The target was a TetR-family transcriptional regulator from Saccharicrinis carchari, and the starting design was a 65-residue helical minibinder.

Target sequence: MAKNESMMRIDNNTIIEKAREIVGRHGTKGLSVVRLARELDVGENDLLPFITKDDDVFLLLLLDLEANFIKLTRELSHENQSPDIELQLFFRRLYFIFEKNPHYRSIIFDDSLYRKNKNIAKTFMRIRDSVEYYLSKIIDEGKREKRFKTKQSTQLLVNSIILSFRSFVEDEHLINEMIRELQTLRVL

Starting binder: MDKFEKYIKKKLKKIKKTKNKKKAHRAMLYFLMKIAESIAKKFKLPLSEAEKKMIKIFKEFSKKI

Predicted complex (target, then binder):
Amino acid sequence: MAKNESMMRIDNNTIIEKAREIVGRHGTKGLSVVRLARELDVGENDLLPFITKDDDVFLLLLLDLEANFIKLTRELSHENQSPDIELQLFFRRLYFIFEKNPHYRSIIFDDSLYRKNKNIAKTFMRIRDSVEYYLSKIIDEGKREKRFKTKQSTQLLVNSIILSFRSFVEDEHLINEMIRELQTLRVL
Amino acid sequence: MDKFEKYIKKKLKKIKKTKNKKKAHRAMLYFLMKIAESIAKKFKLPLSEAEKKMIKIFKEFSKKI
């Protein structure tokens, strides 16, 4: 029996895009093989050649997020803006990326995904390390160029920004407040 | 056990329980980014030691992002 004939409209991209839409509308708990099959108008067995479990799809979506982060930071590095402007642009563009891609919020902020799969947890940690490295570089450069006047160590600042990361990708106004605090000398 | 670490963890947990999540996140940002030197002074710790302890705690709280 030729499987290609029974699966003529289904490929990896079709599955990934539908999974993205389901996660974006319903969160990670809304994604199941049953719902995916129903929304693609295929049988559940038609999906087995492409996905064996939800984790395979979630990992693909997470790798796509990582790729978009790398693309964003690469584009910003070629724009030759001062460090304070680059930091503002990074979070502003990331805010709009998350507005256009609600599924990124669902997968990155879902605690249960970290516990579910070793490869998913490893990929989350790699993304976090990449964000920490990128922010450290910008903040150090901003201090060196006297664009950031804060007395706090770069590592403390970066880890506090990451701790508040959800706020920055959900509330554009907080980005401006953070930048202003970095630019301001505070004496206590 | 450590009085400084207990203070920081207590503040983070209180912010986490705040009903208005946007207000809680904003308060966390301003509190933690602006006041490391003042908290270190309050507990009579060298700034570098206070920062090291805070970084450790922040990493524990943000592993889940």

The binder lay against the target through its second and third helices. On helix 2, L29 and M33 met a hydrophobic patch formed by target F168, M178 and L182. On helix 3, M54, I55 and F58 gathered around target L156, while E51 hydrogen-bonded to target S153. Below, residues numbered up to 65 belong to the binder, and those above 100 to the target. All structures were modelled, and every binding outcome is a prediction drawn from them rather than a measurement. Each variant was made from the best design so far, termed the parent.

## Variant 1: F58H+F61Y

F58 rested against target L156, N159, S160 and L163, whereas F61 only grazed L163. The variant was predicted to bind worse and could not be placed reliably. Both rings became more polar, which may suit this leucine-rich surface poorly, but their effects were not separated.

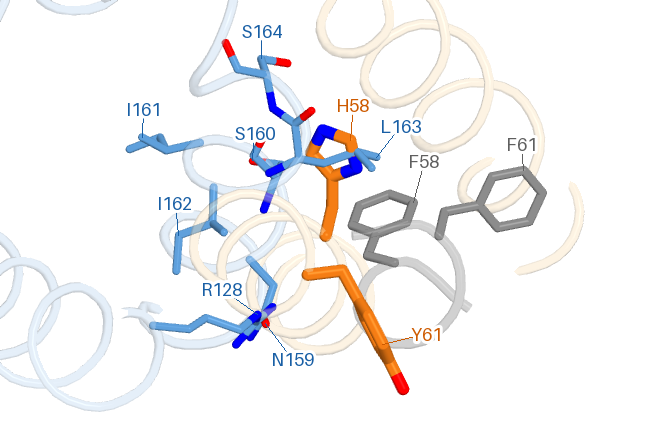
F58H+F61Y overlaid on the parent's pose, with old side chains gray, new ones orange and target residues, including N159, S160 and L163, blue. Dashes in these pictures mark polar contacts in a single prediction; only those that persist from model to model count as bonds in the text.

## Variant 2: I65N

The terminal I65 lay against target F109. Predicted binding was reduced, and no dependable pose emerged. A polar amide is probably a poorer partner than isoleucine for an aromatic ring.

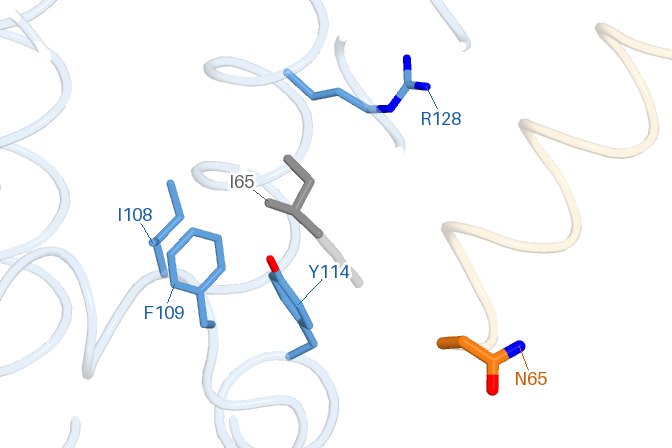
I65N overlaid on the parent's pose near target I108, F109 and Y114.

## Variant 3: H25Q+M33W+S62K

H25 hydrogen-bonded to target S167, M33 touched L182, and S62 hydrogen-bonded to R128. Together, the substitutions were expected to reduce affinity. The pose was uncertain, although tryptophan's bulk or a lysine beside the positive R128 could have contributed.

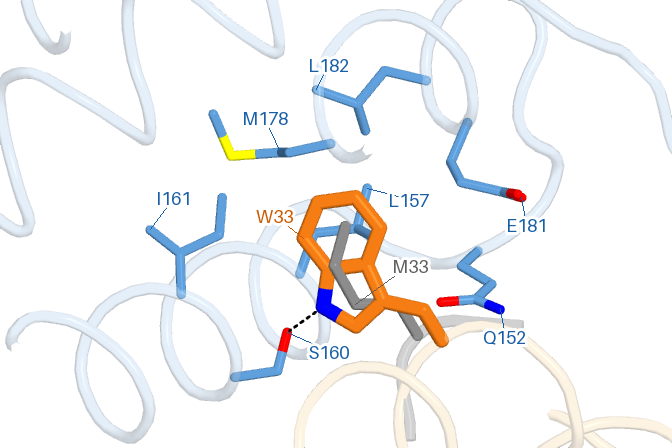
M33W among target L157, I161, M178 and L182.

## Variant 4: L32R+E37D+F58L

L32 and F58 both contacted target L163, with F58 also covering L156, while E37 brushed K151. This combination was predicted to diminish binding sharply, and it yielded no credible pose. Adding a charge and removing a ring may have disrupted the hydrophobic center of the interface.

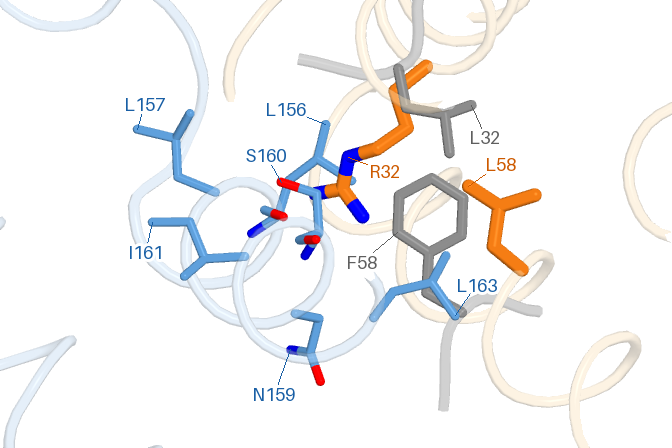
L32R+F58L overlaid on the parent's pose beside target L156, S160 and L163.

## Variant 5: R26K+S62K

R26 formed a salt bridge with target E177 and leaned on L174; S62 met R128 and L163. Predicted binding was reduced, with the binder's placement unresolved. Both variants carrying S62K lost ground, consistent with repulsion from R128, but neither isolated it.

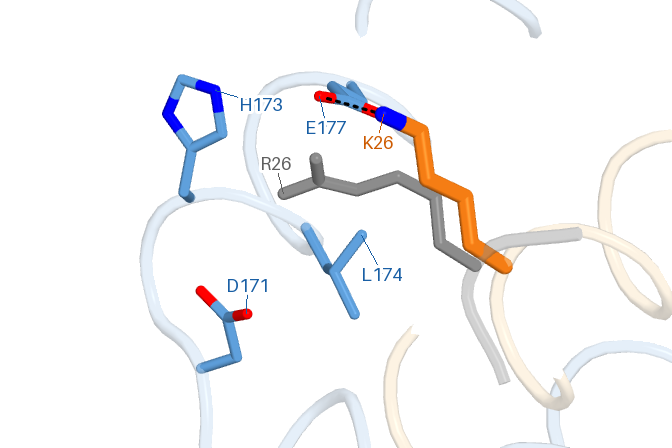
R26K near target D171, L174 and E177.

## Variant 6: M28F

M28 sat against target L163. With phenylalanine there, the design was predicted to bind worse. No reliable complex was obtained, but a rigid ring may not fit where flexible methionine did.

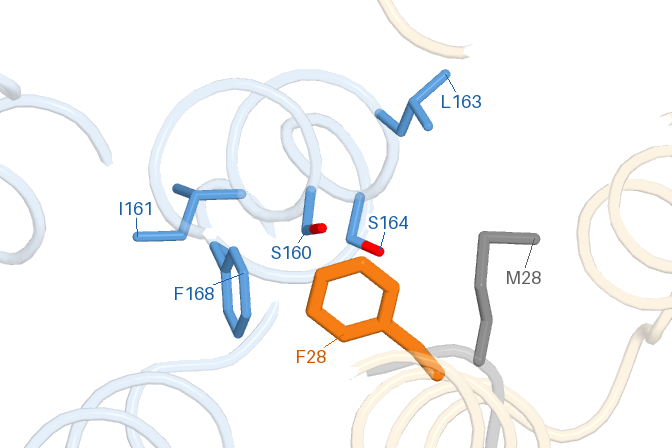
M28F beside target L163, S164 and F168.

## Variant 7: E51L

E51 hydrogen-bonded to the backbone and side chain of target S153 and lay along L156. Leucine was expected to reduce affinity greatly. The variant had no trustworthy pose, plausibly because a hydrocarbon side chain cannot accept those hydrogen bonds.

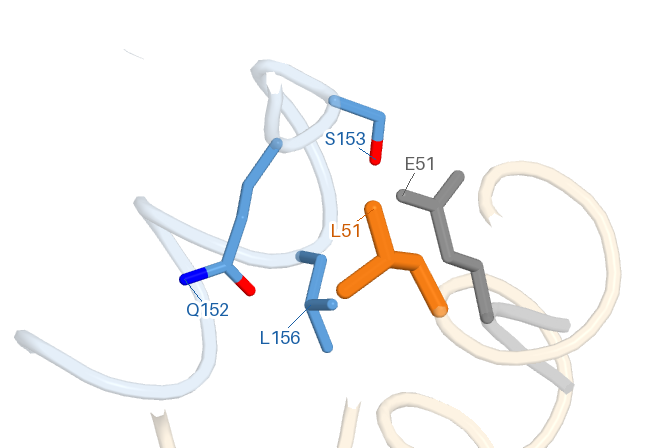
E51L overlaid on the parent's pose at target Q152, S153 and L156.

## Variant 8: K34G+K64R

K34 formed a salt bridge with target E181 but also lay near the like-charged R186, and K64 scarcely reached D111. The pair was predicted to boost binding and was carried forward. R64 made a salt bridge with D111, hydrogen-bonded to the I108 backbone and nestled among F109, Y114 and F124. G34 made only glancing contacts, and R26 left L174. Either the arginine's added contacts or relief of repulsion at position 34 could explain the gain.

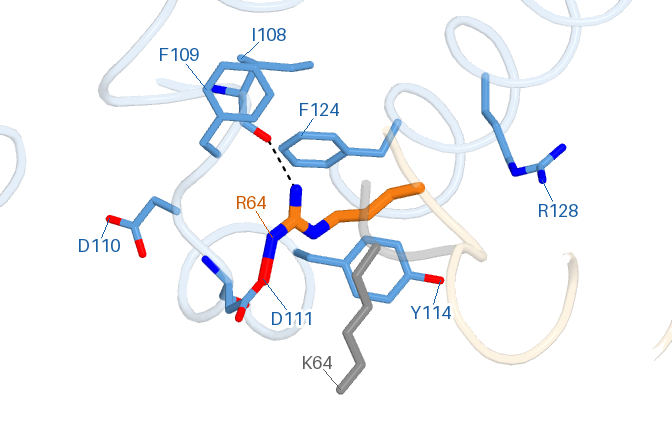
K64R near target I108, D111, Y114 and F124, with the old binder overlaid on the new pose.

## Variant 9: F61L

F61 only skimmed target L163. Predicted binding was essentially unchanged, so the parent was kept. Leucine settled more closely on L163, suggesting that either hydrophobic side chain serves here.

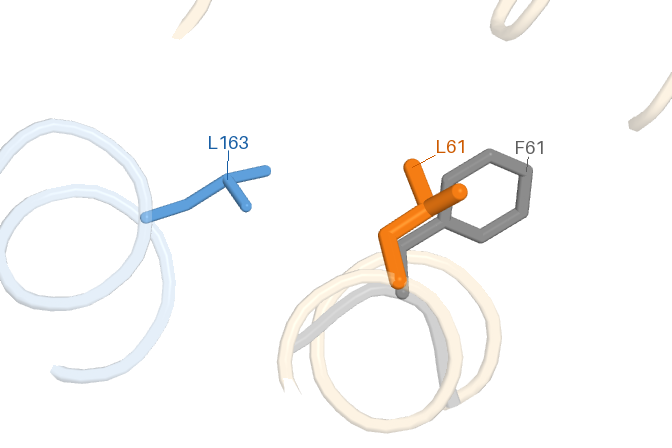
F61L beside target L163.

## Variant 10: E37A+E51D

In this parent, E37 touched target L188, and E51 engaged S153 and L156. The variant was predicted to bind far worse and lacked a dependable pose. Aspartate keeps the charge but may be too short to reach S153; a cost from E37A could not be excluded.

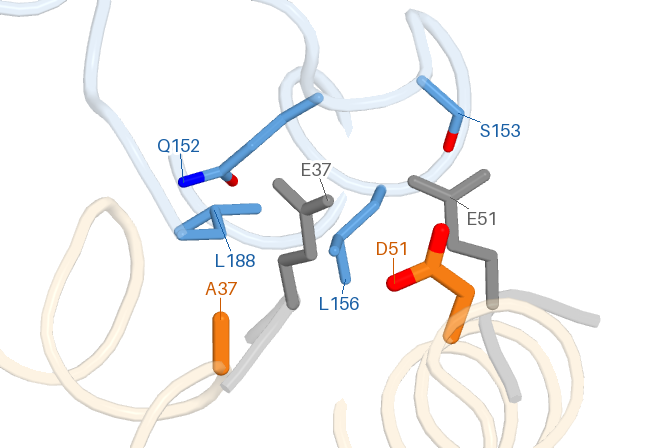
E37A+E51D with target S153, L156 and L188.

## Variant 11: K22I+E51R+R64M

K22 grazed target D171, E51 hydrogen-bonded to S153, and R64 paired with D111 amid aromatic residues. Predicted binding was greatly reduced, and the binder could not be positioned with confidence. Losing both the acceptor for S153 and the charge facing D111 is a plausible cause.

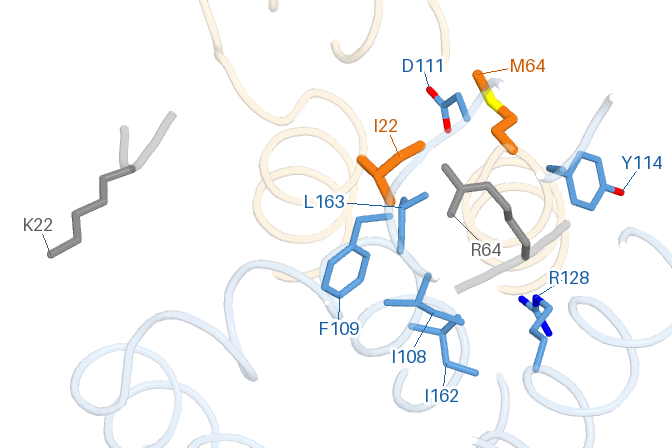
K22I+R64M overlaid on the parent's pose, with target F109, D111 and Y114.

## Variant 12: I35K

I35 had no persistent contact with the target. Lysine left predicted binding about the same and was not retained. It just reached Q152, apparently too lightly to matter.

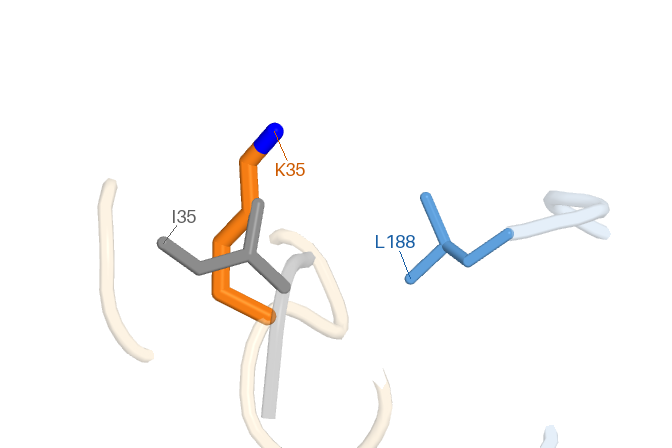
I35K with target L188.

## Variant 13: Y30K+M33F+R64K

Y30 rested on target E181, M33 on L157, I161 and L182, and R64 on the patch around D111. These substitutions were expected to enhance affinity, and the variant became the parent. F33 kept L157 and I161 and, in place of L182, reached S160, F168, M178 and E181. K30 made no lasting contact, and the restored K64 touched only D111 and Y114. Since those positions shed contacts, better filling of the hydrophobic pocket by F33 is the likeliest explanation, though it was not tested alone.

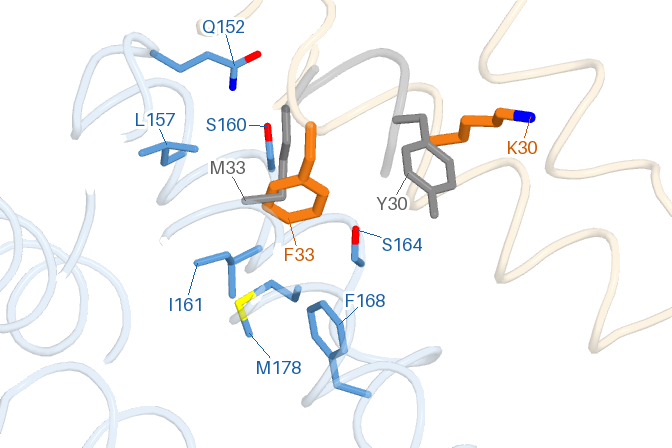
Y30K+M33F with target L157, I161, F168 and M178.

## Variant 14: I65T

I65 now lay against target I108. Threonine made no appreciable difference to predicted binding, and the parent stood. T65 brushed I108 and D111, while K59 lost its salt bridge to E132. Unlike asparagine in an earlier parent, threonine keeps isoleucine's branching and a methyl group, which may explain the tolerance.

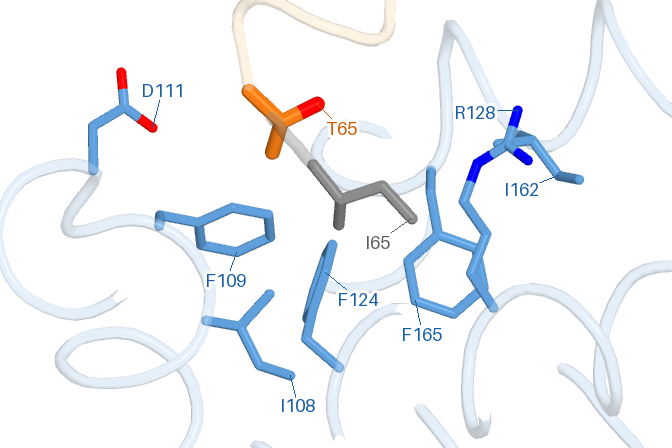
I65T near target I108, F109 and D111.

## Variant 15: I35S

In this parent, I35 had a backbone hydrogen bond to target Q152. Predicted binding was improved, and serine was carried forward. That bond persisted, and the differences lay elsewhere: M28 gained S164 and L174, and L29 gained L174, while H25 left S167 and R26 lost its salt bridge to E177. The smaller residue may have let helix 2 settle differently, but its own contacts do not explain the gain.

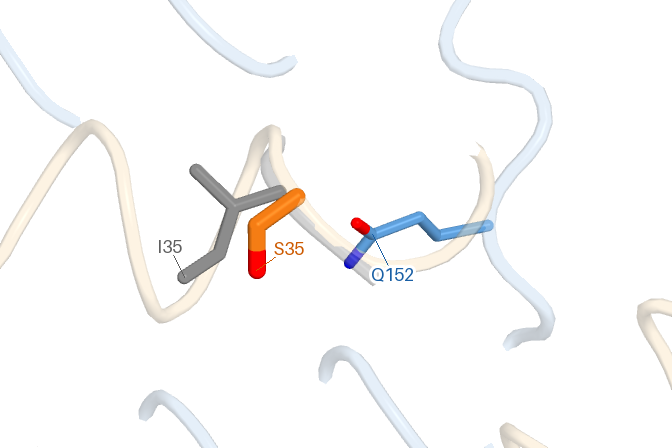
I35S beside target Q152.

## Variant 16: E51S

E51 still hydrogen-bonded to the backbone and side chain of target S153 and touched L156. Serine was predicted to diminish binding severely. S51 hardly reached either residue, and M28 lost S164 and L174, although L32 gained L163. Taken with the leucine, aspartate and arginine variants, this suggests that the site needs both glutamate's length and its carboxylate.

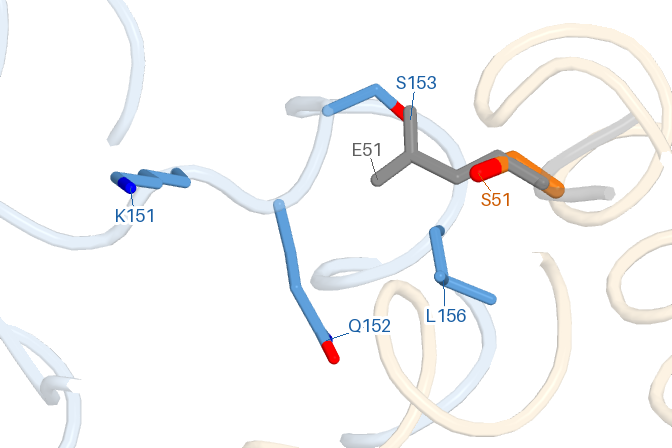
E51S near target Q152, S153 and L156.

## Variant 17: L29W+L32H+F33M

L29 contacted target F168, L174, E177 and M178, L32 lay on S160, and F33 occupied the pocket by L157 and I161. The variant was predicted to bind much worse. The pose shifted: W29 took over part of that pocket and hydrogen-bonded to E181, M33 touched only L182, and H32 met S160 and L163. Despite some new contacts by H25 and S62, M28 lost S164 and L174, and S35 lost its bond to Q152. The bulky tryptophan may have displaced helix 2, though any of the substitutions could have contributed.

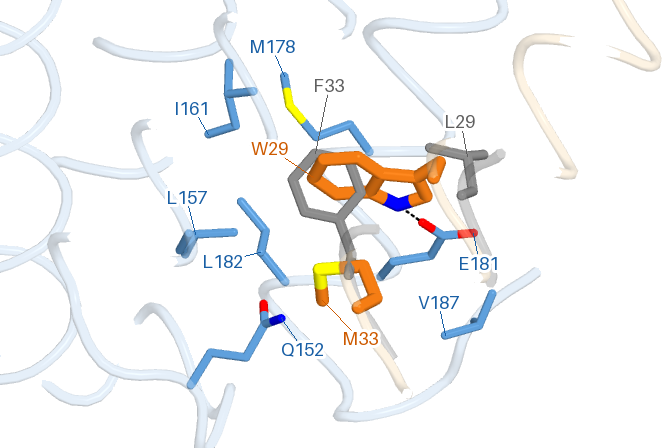
L29W+F33M among target I161, M178, E181 and L182.

## Variant 18: H25N

H25 hydrogen-bonded to target D171 and rested on L174. Predicted binding was effectively unchanged, and histidine was kept. N25 retained only the L174 contact, and M28 lost its own with that residue, so the bond to D171 appears dispensable.

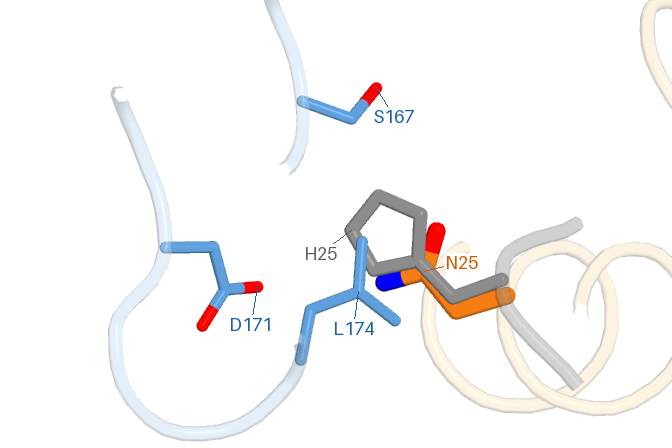
H25N near target S167, D171 and L174.

## Final design and target preferences

The best design was variant 15, which differed from the start by Y30K+M33F+K34G+I35S. It was predicted to bind far better than the starting design, and its interface was modelled with confidence.

Final binder: MDKFEKYIKKKLKKIKKTKNKKKAHRAMLKFLFGSAESIAKKFKLPLSEAEKKMIKIFKEFSKKI

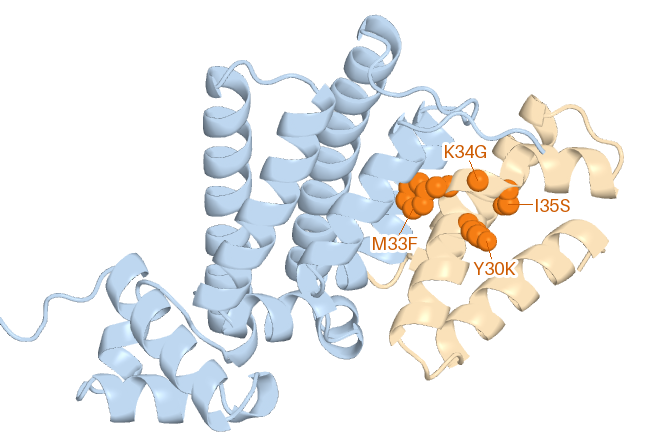
The final complex, with the target pale blue, the binder pale orange and side chains that differ from the start as orange spheres.

The predictions favored, most clearly, a glutamate at binder position 51 to hydrogen-bond with target S153. They also favored a hydrophobic face on the binder: F33 in the pocket of target L157, I161, F168 and M178, with M28, L29 and L32 alongside, and F58 across target L156 and L163. Except for M28, the evidence for that face came from combined substitutions. At the edges, the preferred designs had small residues at 34 and 35, a serine at 62 facing target R128, and a positive residue at 64 near target D111. Positions 25, 61 and 65 tolerated asparagine, leucine and threonine, respectively.

The predictions argued against replacing E51, or placing phenylalanine at 28 or asparagine at 65. Less directly, they disfavored tryptophan at 29 or 33, polar or charged side chains at 32 and 58, and lysine at 62.